Biochemist: The target is a YchJ-like middle NTF2-like domain-containing protein from Campylobacterota, possibly just one domain of it: MNPEELMRSRYEAFVKEDWNYLAKTSIHQTVEDLSHPTSIEWLKLDVIDVIEDSVEFKAYYRENGKINVLHEKSKFVKIDNIWKYLDGELFNTKIERNESCPCGSGKKFKKCCG

The starting binder is an antibody Fv, numbered sequentially along each chain: VH: QVQLVQSGAEVKKPGSSVKVSCKASGGNKLFRAISWVRQAPGQGLEWMGSIDMGIGKANYAQKFQGRVTITADESTSTAYMELSSLRSEDTAVYYCARRDYRKFAHWGQGTLVTVSS VL: DIQMTQSPSSVSASVGDRVTITCRASQGIIYLLNWYQQKPGKAPKLLIYAAYLLRSGVPSRFSGSGSGTDFTLTISSLQPEDFATYYCQQYYSGFTFGQGTKVEIK

The predicted pose of the binder on its target:
Amino acid sequence: MNPEELMRSRYEAFVKEDWNYLAKTSIHQTVEDLSHPTSIEWLKLDVIDVIEDSVEFKAYYRENGKINVLHEKSKFVKIDNIWKYLDGELFNTKIERNESCPCGSGKKFKKCCG
Amino acid sequence: QVQLVQSGAEVKKPGSSVKVSCKASGGNKLFRAISWVRQAPGQGLEWMGSIDMGIGKANYAQKFQGRVTITADESTSTAYMELSSLRSEDTAVYYCARRDYRKFAHWGQGTLVTVSS
Amino acid sequence: DIQMTQSPSSVSASVGDRVTITCRASQGIIYLLNWYQQKPGKAPKLLIYAAYLLRSGVPSRFSGSGSGTDFTLTISSLQPEDFATYYCQQYYSGFTFGQGTKVEIK
């Protein structure tokens, strides 16, 4: 499993709230650190860039009726020939008004959930 | 732009308490922990504790357990740190910081607390 | 608590010099170490996370290396704006900072 495949599997684990999988596939994350309120609805994942040990992505979510984006450049490390999530840099990214709405309506964000 | 704005400087007597506020604005809506770090004059940085702004759960460095109380008001996006039984050694600049995961990427301007008789 | 010990306590250097600061953890922390820069009267500024990952916007003359217990921050060619105090910080278990290394102009 390469870094992109690992990141995509971890996104699915977030969607399923599989905290044990997330802890197991990271260097230091624990179930206690990872578990959070279930008020978040993950909408879609866009992979922006993939380099050997890094994956940049945007993960769109709804919380309290408002759509936001988690924009992260994730870094991975190989331990005993197994890739694990190391850490990431978060960006303060805003959803552009004219981009397609992350909810999947087919409308521009400003005309839908914006 | 994540911004953290702290309450103003305070002068306190030994044995009293101080409560410093930290109002957060901007940034992502996940990973809402606010941490408190102090720095005595001419000294290094010392982590005191953190609070998750959404859940309201705080955790503390062992050194400060029992003397520090960290609270949050999610409706105003404000965290508070209260340090009791003040001593002259507690004279310091108190910073709040917001974590991106477990790194202190965003810091408030600092609040000077002077403890003198 | 994991203790973080920095060396040297201070270094006197000229513009253009290569500066190396070390940080030792009292137990293994894998790569879970950050480096901060602090100028007088200012809050600390995150430079490096996960021992070697440079934060966006930080000049490439800064680099970090190490794993386990021994870590290094290197400034390849010191600039006037780099005179500051530098701190390491572990995040393996809780958060503890090194005591700081002051970089001064010679």

How does it sit?

Structural biologist: Heavy-chain CDR-H1 rests on a largely hydrophobic strand surface, while CDR-H3 reaches target Asp33, Glu72, Asp87 and Leu90. The light chain covers target Ile27, His28 and the stretch from Leu86 to Glu89. All structures and binding effects here are computed, with none checked by experiment.

Biochemist: What does aspartate in place of heavy-chain Leu30 do?

Structural biologist: This CDR-H1 leucine lies against target Ile40, Trp42, Tyr61 and Leu70. The mutation is predicted to be damaging, and no reliable pose emerges. A carboxylate probably suits that greasy patch poorly.

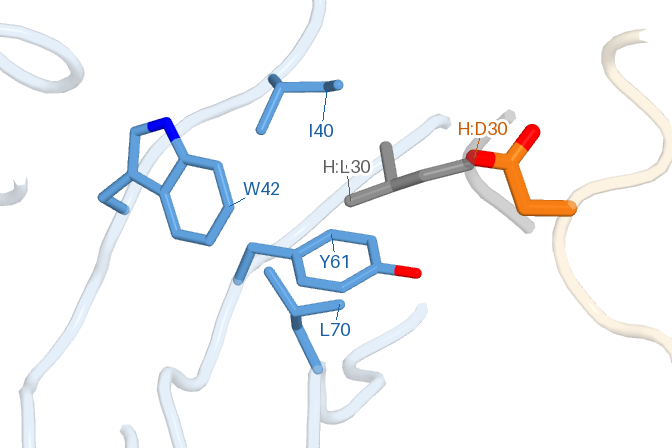
Aspartate replacing heavy-chain Leu30, overlaid on the baseline pose near target Ile40, Trp42, Tyr61 and Leu70, with the old side chain gray, the new orange and target residues blue. In every panel, a dashed line is a polar contact in that particular model; the text goes by what most predictions agree on, which may be fewer bonds.

Biochemist: And serine in place of heavy-chain Arg32?

Structural biologist: The arginine only grazes target Pro37 and Glu63. The modelled interaction gets weaker, with no dependable placement. Such faint contacts hardly explain it, though positive charge may help near an acidic surface.

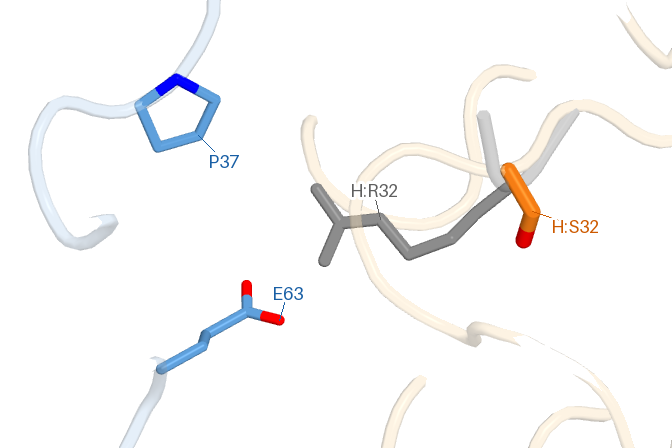
Serine replacing heavy-chain Arg32, overlaid on the baseline pose near target Pro37 and Glu63.

Biochemist: In CDR-H3, what about valine in place of heavy-chain Tyr101?

Structural biologist: The tyrosine hydrogen-bonds to target Glu72 and packs against it and Leu90. Valine is predicted to destabilize the complex, leaving the pose uncertain. It presumably lacks both the reach and the hydroxyl.

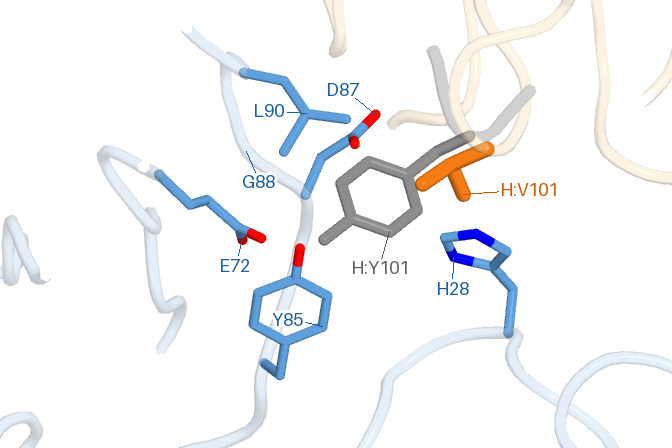
Valine replacing heavy-chain Tyr101, overlaid on the baseline pose near target Glu72 and Leu90.

Biochemist: Glycine in place of light-chain Leu32?

Structural biologist: This CDR-L1 leucine leans on target His28. The modelled interaction gets much stronger, and this variant becomes the baseline. Glycine scarcely meets His28, but light-chain Tyr91 now packs against that histidine and the light-chain Ile30 backbone hydrogen-bonds to it. The leucine may have been obstructing a closer fit.

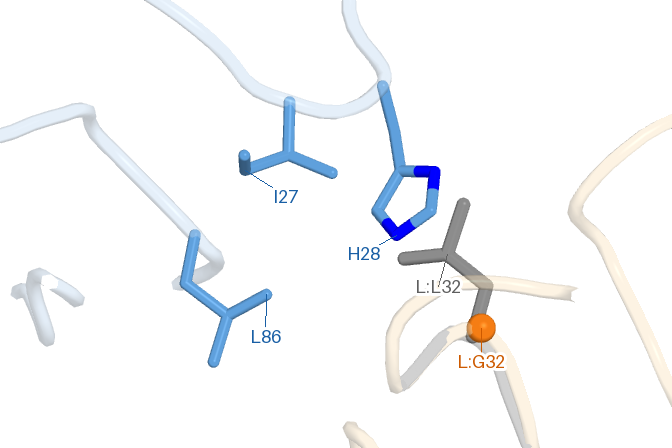
Glycine replacing light-chain Leu32, near target Ile27, His28 and Leu86.

Biochemist: What about glycine in place of light-chain Tyr91?

Structural biologist: Besides touching target His28, this CDR-L3 tyrosine hydrogen-bonds to Asp87. Its removal is predicted to be severely damaging, and no credible pose remains. It probably anchors both target residues at once.

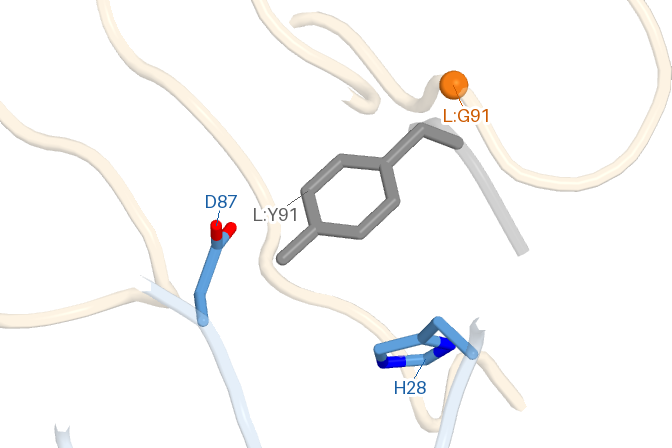
Glycine replacing light-chain Tyr91, overlaid on the baseline pose near target His28 and Asp87.

Biochemist: How does phenylalanine in place of heavy-chain Tyr101 fare?

Structural biologist: The tyrosine still contacts target Glu72 and Leu90. The modelled interaction gets weaker. Phenylalanine packs against both, plus Gly88, but cannot hydrogen-bond to Glu72, suggesting that the hydroxyl itself matters.

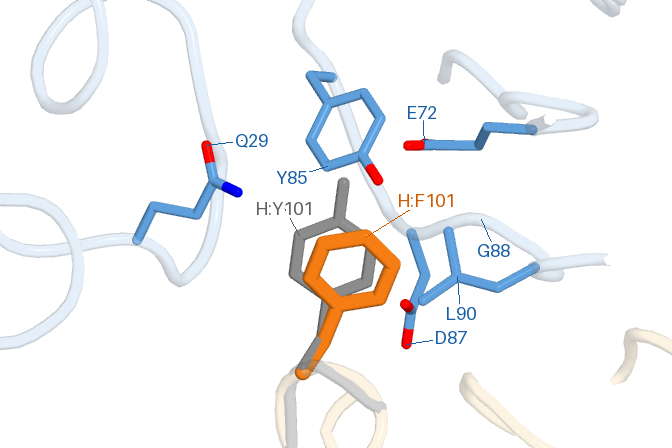
Phenylalanine replacing heavy-chain Tyr101, near target Glu72, Gly88 and Leu90.

Biochemist: Next door, asparagine in place of heavy-chain Asp100?

Structural biologist: The aspartate sits against target Leu90. This mutation is predicted to destabilize the complex. Asparagine keeps that contact, so the interface offers no clear reason; perhaps the carboxylate helps shape CDR-H3.

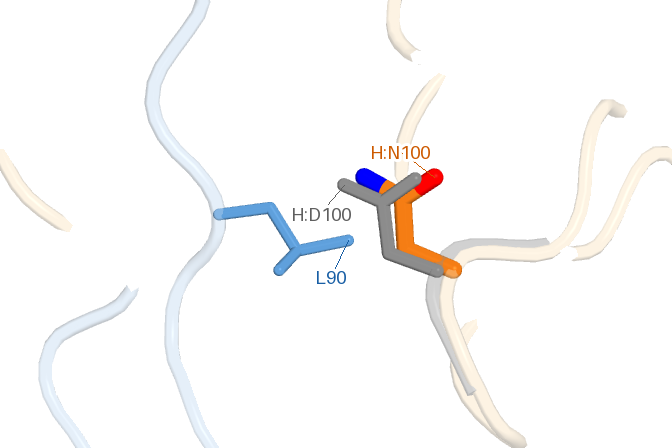
Asparagine replacing heavy-chain Asp100, near target Leu90.

Biochemist: And asparagine in place of light-chain Tyr49?

Structural biologist: This framework tyrosine lies across target Asp87, Gly88 and Glu89. The change is predicted to be damaging. Asparagine hydrogen-bonds to Asp87, and light-chain Leu53 and Arg55 gain packing, but the bonds from light-chain Tyr91 to Asp87 and Ile30 to His28 disappear. The broad ring seems to help seat the light chain.

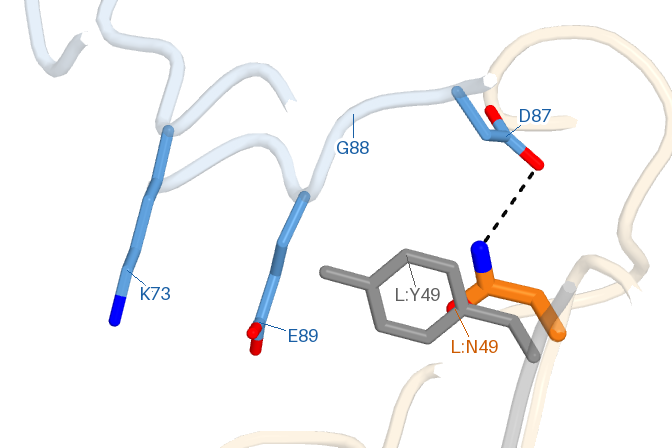
Asparagine replacing light-chain Tyr49, near target Asp87, Gly88 and Glu89.

Biochemist: What happens with proline in place of heavy-chain Ala33?

Structural biologist: This CDR-H1 alanine makes no lasting target contact. Proline is predicted to be advantageous and joins light-chain Gly32 in the baseline. It makes no lasting contact either, but heavy-chain Asn28 and Lys103 gain packing against target Asn68 and Asp87 respectively, while heavy-chain Leu30 loses Leu70. The effect looks indirect, perhaps through a stiffer loop.

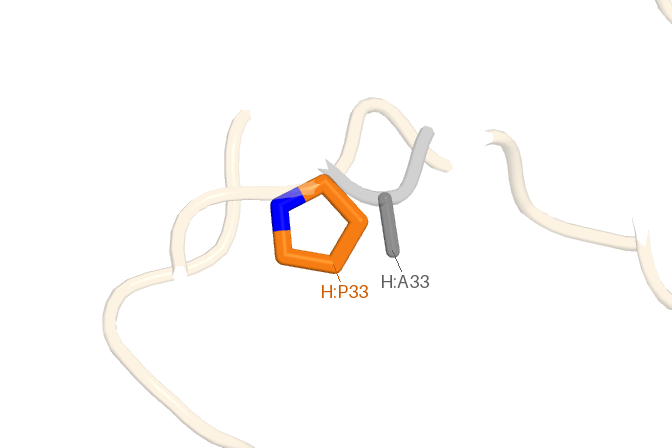
Proline replacing heavy-chain Ala33, with no target residue near enough to draw.

Biochemist: In CDR-L2, arginine in place of light-chain Tyr52?

Structural biologist: The tyrosine rests on target Leu86. Arginine is predicted to be tolerated, without gain, so tyrosine stays. Arginine merely brushes Val77 and Leu86, and heavy-chain Asn28 loses Asn68. The ring appears dispensable.

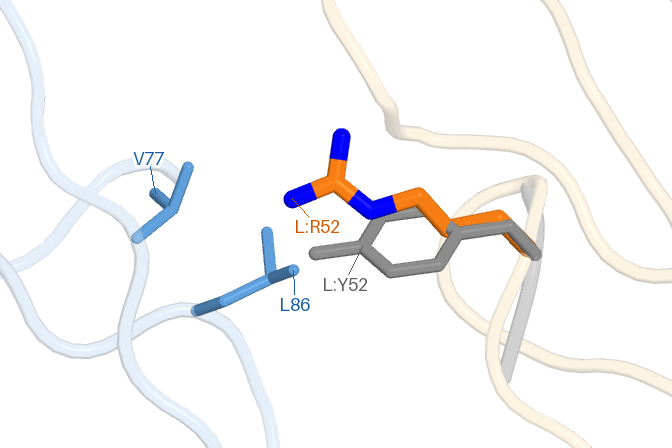
Arginine replacing light-chain Tyr52, near target Val77 and Leu86.

Biochemist: Threonine in place of light-chain Ala50?

Structural biologist: This alanine also touches target Leu86. The modelled interaction is essentially unchanged, and the baseline stands. Threonine keeps Leu86 and adds packing and a hydrogen bond with Asp87, while light-chain Tyr31 and Leu53 gain contacts. Lost packing by heavy-chain Asn28 and Lys103 may cancel that out.

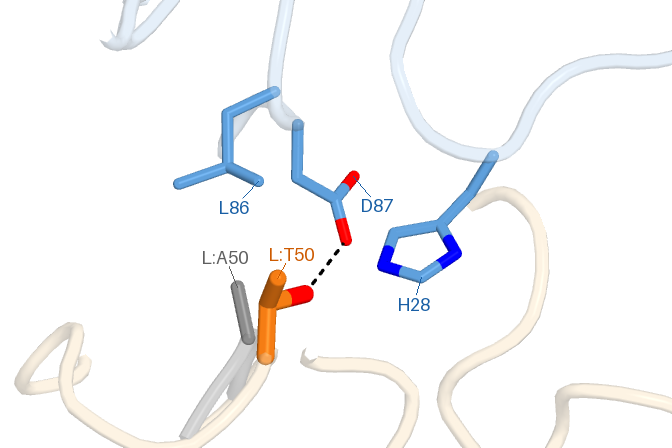
Threonine replacing light-chain Ala50, near target His28, Leu86 and Asp87.

Biochemist: And histidine in place of light-chain Arg55?

Structural biologist: The arginine just skims target Glu89. Histidine is predicted to be neutral and is not kept. It hydrogen-bonds to Glu89, but light-chain Ser56 loses a bond to that residue and heavy-chain Lys103 loses packing, so this looks like an even trade.

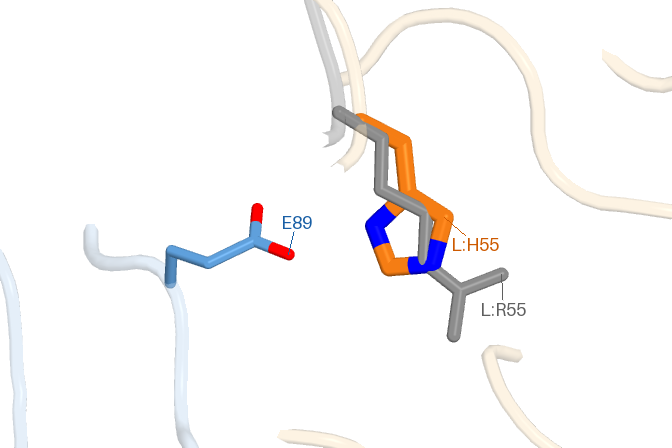
Histidine replacing light-chain Arg55, near target Glu89.

Biochemist: What about glycine in place of heavy-chain Lys103?

Structural biologist: This CDR-H3 lysine packs against target Asp87, forms a salt bridge with it, and hydrogen-bonds to the Gly88 backbone. Glycine is predicted to destabilize the complex greatly, with no trustworthy pose. It can supply none of those interactions and may also loosen the loop.

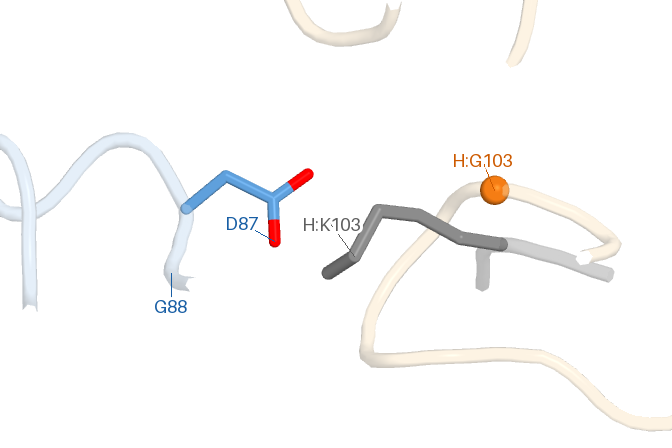
Glycine replacing heavy-chain Lys103, overlaid on the baseline pose near target Asp87 and Gly88.

Biochemist: How about leucine in place of heavy-chain Asp100?

Structural biologist: The aspartate's partner remains target Leu90. The modelled interaction gets weaker. Leucine keeps that contact, but heavy-chain Arg32 swaps a hydrogen bond with Asn92 for one with the Phe91 backbone, the heavy-chain Gly27 backbone bonds to Asn92, and heavy-chain Lys103 loses packing. Since asparagine also falls short, the charge may help organize the loops.

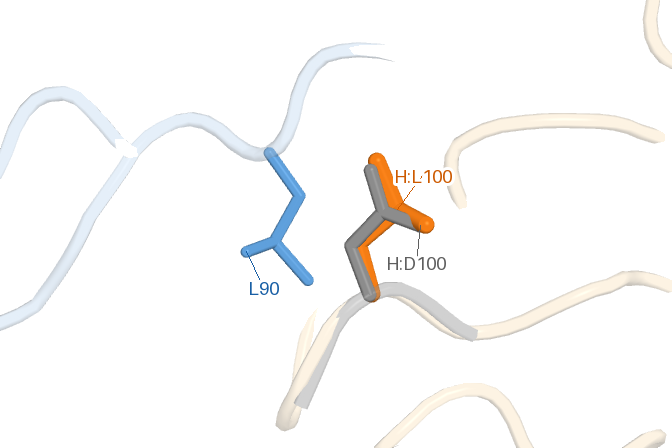
Leucine replacing heavy-chain Asp100, near target Leu90.

Biochemist: And aspartate in place of heavy-chain Tyr101?

Structural biologist: The tyrosine bonds to target Glu72 and packs against Leu90, as before. Aspartate is predicted to be damaging. It loses those contacts and brings negative charge close to Asp87, probably adding repulsion. Together, the three substitutions suggest this site needs both ring and hydroxyl.

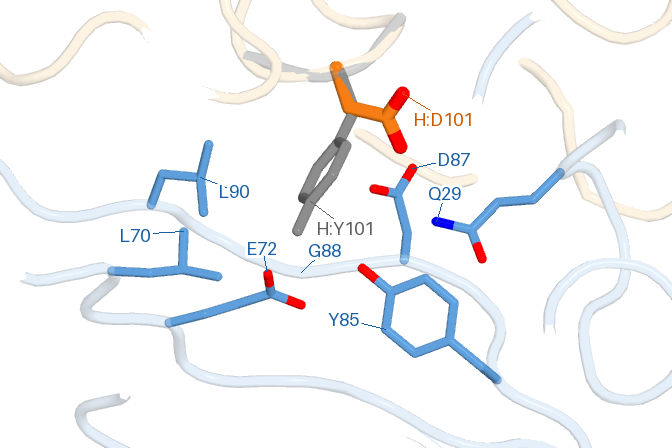
Aspartate replacing heavy-chain Tyr101, near target Glu72, Asp87 and Leu90.

Biochemist: What does proline in place of heavy-chain Arg32 do?

Structural biologist: In the current baseline, the arginine lies against target Leu90 and hydrogen-bonds to Asn92. The modelled interaction gets far weaker, and the pose becomes unreliable. Like serine, proline lacks arginine's reach and charge, and it may also strain the backbone beside heavy-chain Pro33.

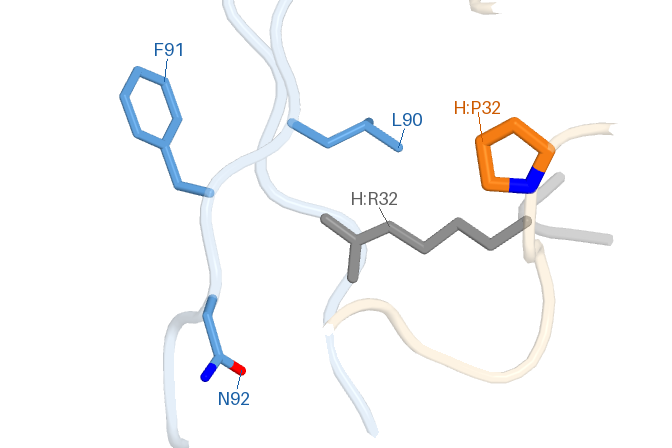
Proline replacing heavy-chain Arg32, overlaid on the baseline pose near target Leu90, Phe91 and Asn92.

Biochemist: Which design comes out best overall?

Structural biologist: The one with glycine in place of light-chain Leu32 and proline in place of heavy-chain Ala33. It is predicted to bind far better than the start, with a confidently modelled interface: VH: QVQLVQSGAEVKKPGSSVKVSCKASGGNKLFRPISWVRQAPGQGLEWMGSIDMGIGKANYAQKFQGRVTITADESTSTAYMELSSLRSEDTAVYYCARRDYRKFAHWGQGTLVTVSS VL: DIQMTQSPSSVSASVGDRVTITCRASQGIIYGLNWYQQKPGKAPKLLIYAAYLLRSGVPSRFSGSGSGTDFTLTISSLQPEDFATYYCQQYYSGFTFGQGTKVEIK

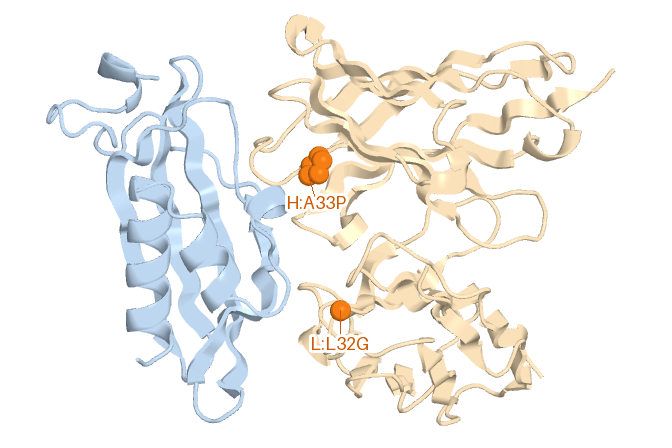
The whole final complex, with the target pale blue, the binder pale orange and the side chains that differ from the start as orange spheres.

Biochemist: So what does this target want from a binder?

Structural biologist: The predictions favor hydrogen-bond donors for its acidic strand residues: heavy-chain Lys103 and light-chain Tyr91 at target Asp87, and heavy-chain Tyr101 at Glu72. They also favor an aromatic ring at light-chain 49 over target Asp87 and Gly88, and a hydrophobic side chain at heavy-chain 30 against Trp42 and Tyr61. In the heavy chain, arginine is preferred at 32, proline at 33 and aspartate at 100. Glycine at light-chain 32 seems to make room for target His28, while light-chain 50, 52 and 55 accept some change.

The models argue against trimming the anchoring side chains, crowding target His28, or placing a carboxylate against the hydrophobic patch or at heavy-chain 101, near target Asp87.